# Minibinder variants against toxin RelG

The target is the bacterial toxin RelG.

Target sequence: MASYSVLIKTSASKELEAVEPRTVRVRIVSRIQGLSQTPRPHGSQKLAGEEERYRIRQGAYRIVYSVDDERRVVEVVKIGHRRDVYR

Starting binder sequence: PSGLARELITVAKKLIKALKKIIHKDPDTVLSLIKILRKIIQALNEGDAKEAAAEYTIAKMDYEYFIRKYPDKEAIDLHNEMDSIMQDFVKENQ

The predicted pose of the binder on its target:
Amino acid sequence: MASYSVLIKTSASKELEAVEPRTVRVRIVSRIQGLSQTPRPHGSQKLAGEEERYRIRQGAYRIVYSVDDERRVVEVVKIGHRRDVYR
Amino acid sequence: PSGLARELITVAKKLIKALKKIIHKDPDTVLSLIKILRKIIQALNEGDAKEAAAEYTIAKMDYEYFIRKYPDKEAIDLHNEMDSIMQDFVKENQ
């Protein structure tokens, strides 16, 4: 019953569209969709700062997202290969 | 492409036209969504149901981000129609 709406910021949507091959992209999408039921899954890492931001992994990719528990919203803000997601 | 695939292509093209009418509200987001919708159309024309469904999931999340800010009746109606057809399409292509 604690389903969250999963949104994706436009910049992250562009990053996701650039992921190759399609099979990797599909797996990332599936991982993101899972946040609807479990916004803080096993292996999630809370990031430092004032915002409720988290990072999860899917293969060689990192997904950064925010959680708003009051509105029940997850917003994906960054998707990148593990070497590039540090910024 | 199948009958559902042709329906999806038709609705996706209508949605692109509706989004172009409101592109001024957030040009970057609308252009991004249109690009994804065109990828869906291409996948459907190629018979690649898995790619079409995967791209639709991205489009839905991106669309919901946009429409919460800038509701538009025509775009909402078309998105709801596309969502309904996509559900049947996914079942047919399991």

All structures and outcomes here are computed rather than measured, so real binding may differ.

## Binder helices 2 and 3

Q: A quick check on E51D: is it a predicted gain, loss or wash against the starting design?

A: A loss. The substitution shortens an acidic side chain in binder helix 3. Neither version is placed reliably on the target, so contacts cannot explain the result. The starting design remains the template, meaning the best design so far.

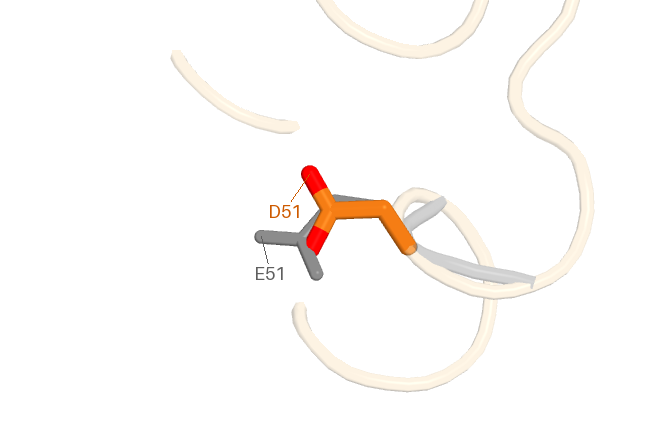
E51D, with the old binder laid onto the new pose, the old side chain gray and the new orange; target residues, otherwise blue, are too distant to draw. Each close-up shows one of several predicted models, with close polar atoms joined by dashes; the text counts only contacts that most of the models share.

Q: Does S32T compromise predicted binding relative to the template?

A: No, it is an improvement. The binder now settles into a defined position, with its Thr32, in helix 2, resting against target Thr10. Threonine keeps serine's hydroxyl and adds a methyl group, which may provide a better packing surface. S32T is carried forward.

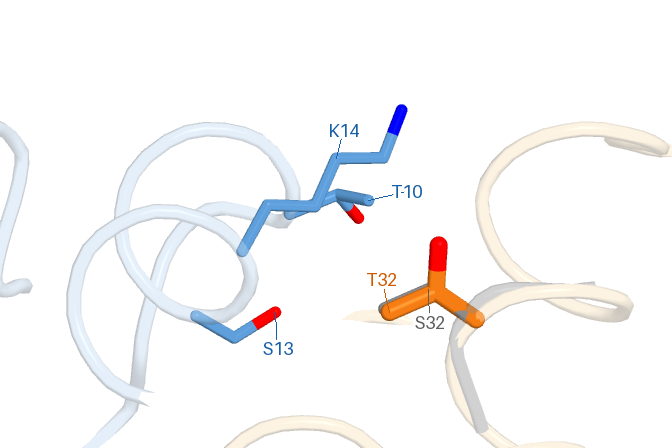
S32T with target Thr10, Ser13 and Lys14.

## The target's strands and Glu17

Q: True or false: Y65R is expected to cost the binder some binding.

A: True, and the loss is large. Binder Tyr65, in helix 3, lies against target Ile8, Lys9 and Glu75. Arginine could in principle pair with that glutamate, but the design has no dependable placement, suggesting that the aromatic ring matters more. Tyrosine stays.

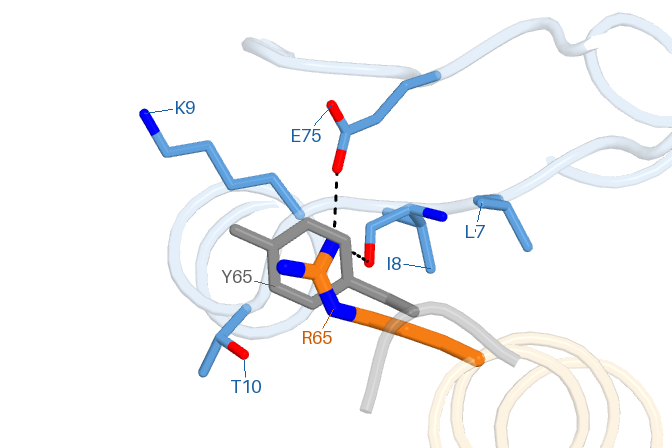
Y65R with target Leu7, Ile8, Lys9, Thr10 and Glu75.

Q: What is the predicted binding outcome of Y65F?

A: A large reduction. Phenylalanine keeps the ring that meets target Ile8, Lys9 and Glu75, yet the binder's position becomes uncertain. Only the hydroxyl is removed, so this partly charged patch may favor a ring bearing a polar group. The template is unchanged.

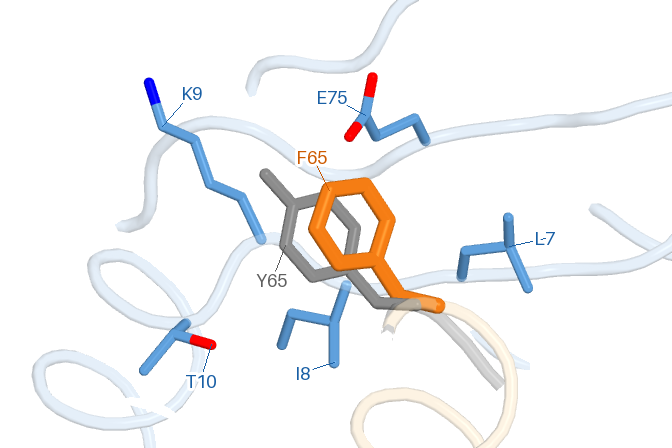
Y65F with target Leu7, Ile8, Lys9, Thr10 and Glu75.

Q: What happens to modelled affinity when K39D is introduced?

A: It falls sharply. Binder Lys39, in helix 2, forms a salt bridge with target Glu17, whereas the aspartate design cannot be placed with confidence. Reversing the charge probably turns attraction into repulsion. Lysine is kept.

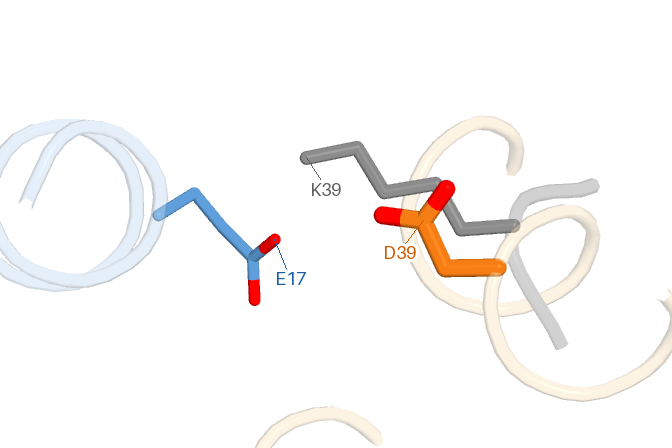
K39D with target Glu17.

Q: Is R68E a predicted gain, loss or wash?

A: A large loss. Binder Arg68, in helix 3, hydrogen-bonds to target Ser5 and leans on Leu7 in the same strand. With glutamate, no clear binding arrangement emerges, perhaps because the shorter, acidic side chain cannot reproduce those contacts. Arginine stays.

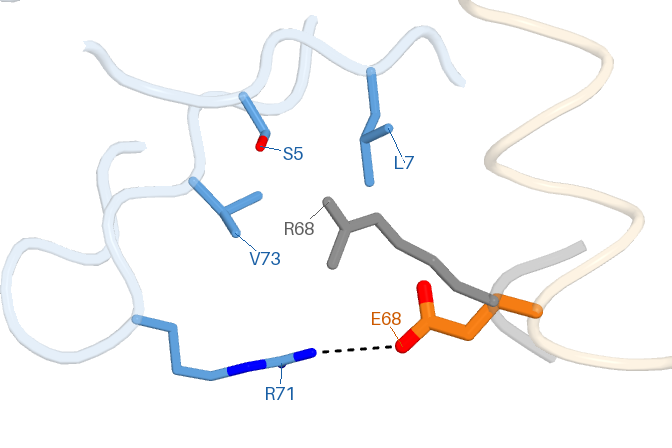
R68E with target Ser5, Leu7, Arg71 and Val73.

Q: Does Y65E compromise predicted binding relative to the template?

A: Yes, severely. The tyrosine's packing against target Ile8, Lys9 and Glu75 gives way to an uncertain complex. Glutamate lacks the ring and may also repel target Glu75. The substitution is dropped.

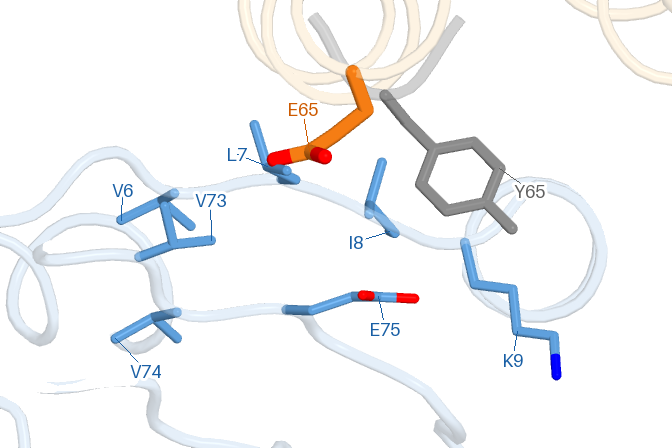
Y65E laid onto the earlier design's pose, with target residues including Leu7, Ile8, Lys9 and Glu75.

Q: True or false: Y65Q is expected to cost the binder some binding.

A: True, and by a wide margin. Glutamine is polar but neutral, and it too leaves the binder without a reliable position. Unfavorable charge alone therefore cannot explain the losses here, and polarity without a ring appears insufficient. The template keeps Tyr65.

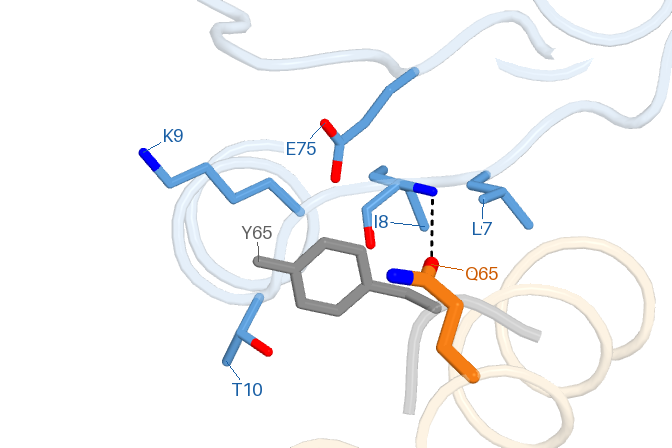
Y65Q with target Leu7, Ile8, Lys9, Thr10 and Glu75.

## Along the face of binder helix 3

Q: What is the predicted binding outcome of T57Y?

A: An improvement. Like the threonine before it, binder Tyr57 touches Val29 and Gln33 on a target helix, and its broad ring may cover them more fully. Elsewhere, binder Ala54 now meets target Val26, although binder Lys39 comes near the similarly charged target Arg25. T57Y joins the template.

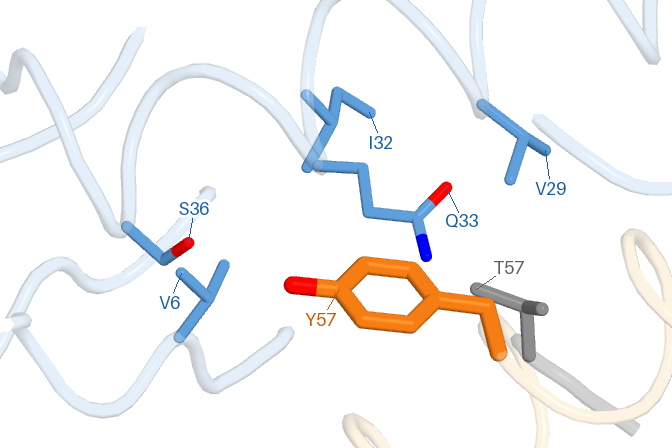
T57Y with target Val6, Val29, Ile32, Gln33 and Ser36.

Q: What happens to modelled affinity when Y65W is introduced?

A: It rises. Binder Trp65 keeps the contacts that tyrosine makes in this template, with target Leu7, Ile8, Lys9 and Glu75, and adds a hydrogen bond to Glu75. A preference for a large ring carrying a hydrogen-bond donor would fit all the variants at this position.

Binder Ile58 also gains contact with target Arg25, and binder Asp62 touches and hydrogen-bonds to target Thr10. Binder Lys39, Ala54 and Tyr57 draw away from target Arg25, Val26 and Val29, respectively. Y65W is carried forward.

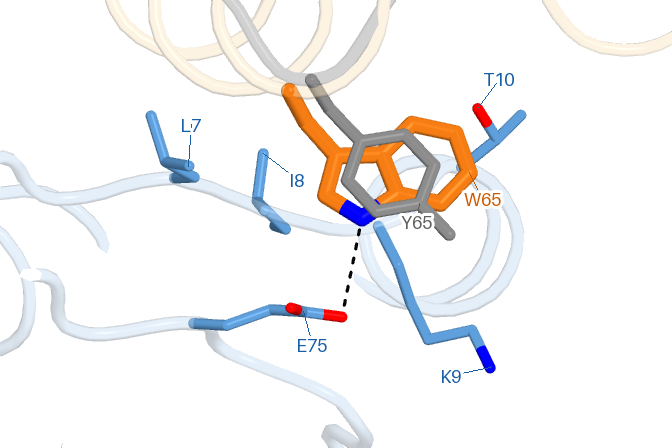
Y65W with target Leu7, Ile8, Lys9, Thr10 and Glu75.

Q: A quick check on E51L: predicted gain, loss or wash?

A: A gain. Binder Glu51 lies against target Arg22 and forms salt bridges with it and Arg25. Leucine keeps only the packing, plausibly against the hydrocarbon part of Arg22.

Meanwhile, binder Glu46 pairs with target Arg22 and binder Ala54 regains target Val26, which may offset the lost bridges. Binder Thr29, Ile58 and Trp65 lose packing with target Thr10, Glu17 and Ile8, respectively, and binder Lys39 again nears target Arg25. With such mixed changes, the cause is uncertain. E51L enters the template.

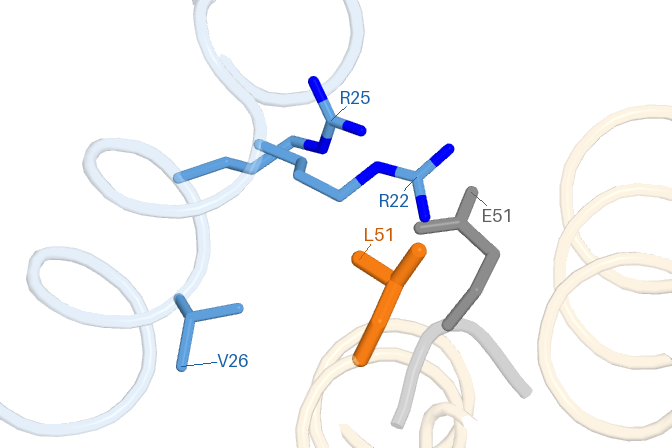
E51L with target Arg22, Arg25 and Val26.

Q: Does W65R compromise predicted binding relative to the template?

A: Yes, greatly. Binder Trp65 rests on target Leu7 and hydrogen-bonds to target Glu75, while the arginine design has no trustworthy placement. Arginine can also donate hydrogen bonds, so the missing ring is again the likely cause. Tryptophan stays.

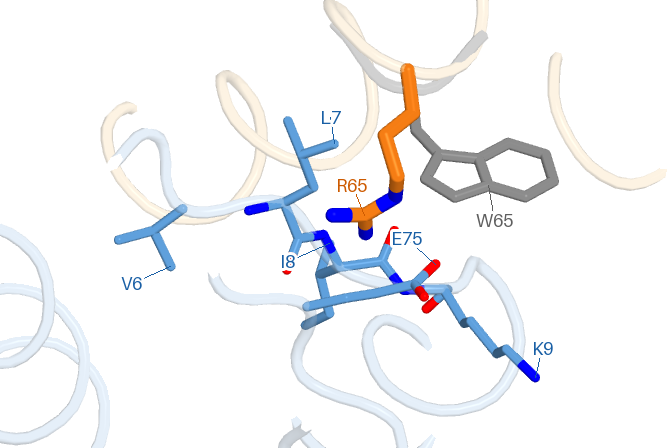
W65R laid onto the earlier design's pose, with target Val6, Leu7, Ile8, Lys9 and Glu75.

## Binder helix 2 and the adjoining loop

Q: True or false: I36L is expected to cost the binder some binding.

A: True, predicted binding weakens. Either side chain at this helix 2 position touches target Glu17. Binder Trp65 even gains target Ile8 and Lys9, and binder Lys39 moves clear of target Arg25, so the contacts do not explain the loss. Isoleucine is retained.

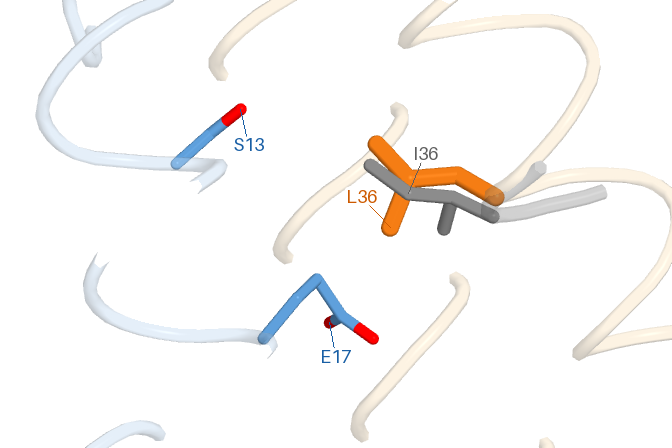
I36L with target Ser13 and Glu17.

Q: What is the predicted binding outcome of D48T?

A: A large reduction. Asp48, in a binder loop, forms a salt bridge with target Arg22, which neutral threonine only grazes. Losing the charge pair probably outweighs the contacts binder Trp65 gains with target Ile8 and Lys9. Aspartate stays.

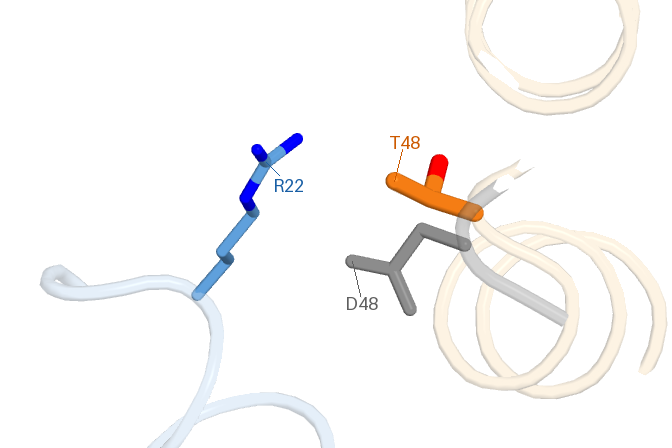
D48T with target Arg22.

## Binder helix 3 opposite target Val6 to Thr10

Q: What happens to modelled affinity when D62L is introduced?

A: It rises. Binder Asp62 contacts target Ile8, Thr10 and Ser13, hydrogen-bonding to the latter two, whereas leucine touches only Thr10. Binder Trp65 regains target Ile8 and Lys9, while binder Thr32 loses target Thr10. Burying a charge costs favorable interactions with water, and leucine may help by avoiding that cost. D62L is carried forward.

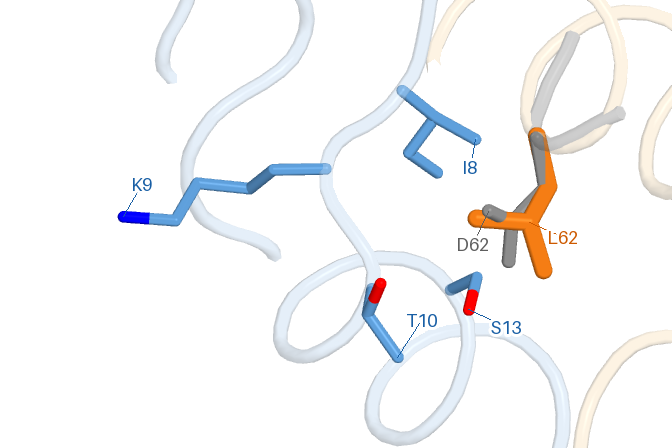
D62L with target Ile8, Lys9, Thr10 and Ser13.

Q: Is E64M a predicted gain, loss or wash?

A: A wash. Binder Glu64 only brushes target Val6 and Leu7. Methionine makes fuller contact with that leucine, but the position seems too peripheral for this to matter. The template keeps glutamate.

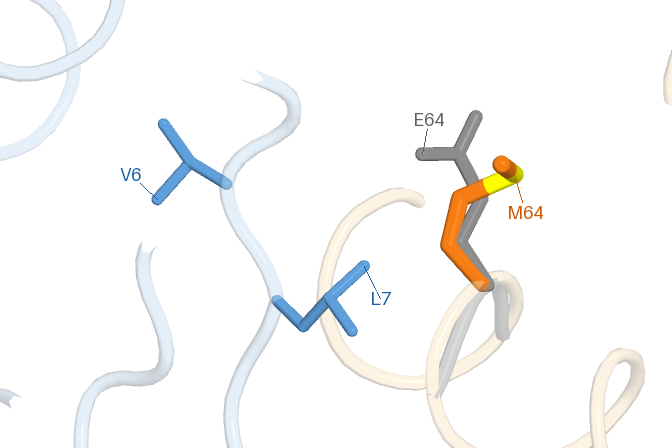
E64M with target Val6 and Leu7.

## The whole interface

The best design carries S32T+E51L+T57Y+D62L+Y65W. It is predicted to bind far better than the starting design, with a confidently modelled interface.

Its sequence: PSGLARELITVAKKLIKALKKIIHKDPDTVLTLIKILRKIIQALNEGDAKLAAAEYYIAKMLYEWFIRKYPDKEAIDLHNEMDSIMQDFVKENQ

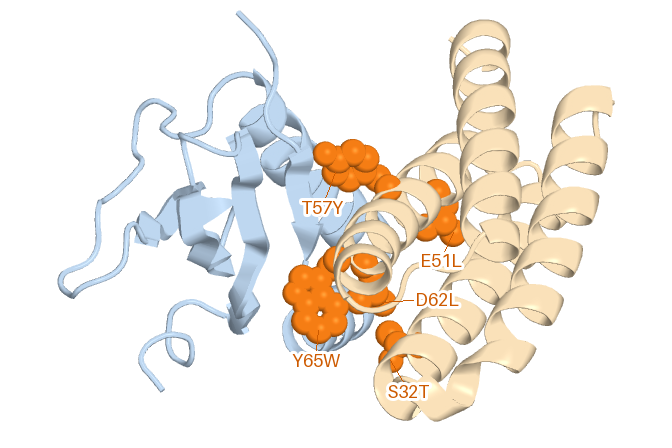
The final complex, with the target pale blue, the binder pale orange and side chains that differ from the start as orange spheres.

The predictions favor a largely hydrophobic face on binder helix 3. Its Leu51, Ala54, Tyr57 and Ile58 line the target helix from Arg22 to Gln33, and its Leu62 meets target Thr10. Binder Met61, which is never varied, nestles among target Val6, Leu7, Ile8 and Ile32 and makes a backbone hydrogen bond with Ile8. Binder position 65 does best with an aromatic hydrogen-bond donor, tryptophan ahead of tyrosine.

Around that face, the predictions favor complementary polar groups: binder Lys39 opposite target Glu17, and binder Asp48 opposite target Arg22. Arginine is preferred to glutamate at binder position 68, beside target Leu7. Threonine is preferred to serine at binder position 32, although its contact with target Thr10 does not persist.

The changes they disfavor in the binder are removing the ring or its donor at 65, reversing the charge at 39 or 68, replacing the acid at 48 with threonine, and placing leucine at 36 or aspartate at 51.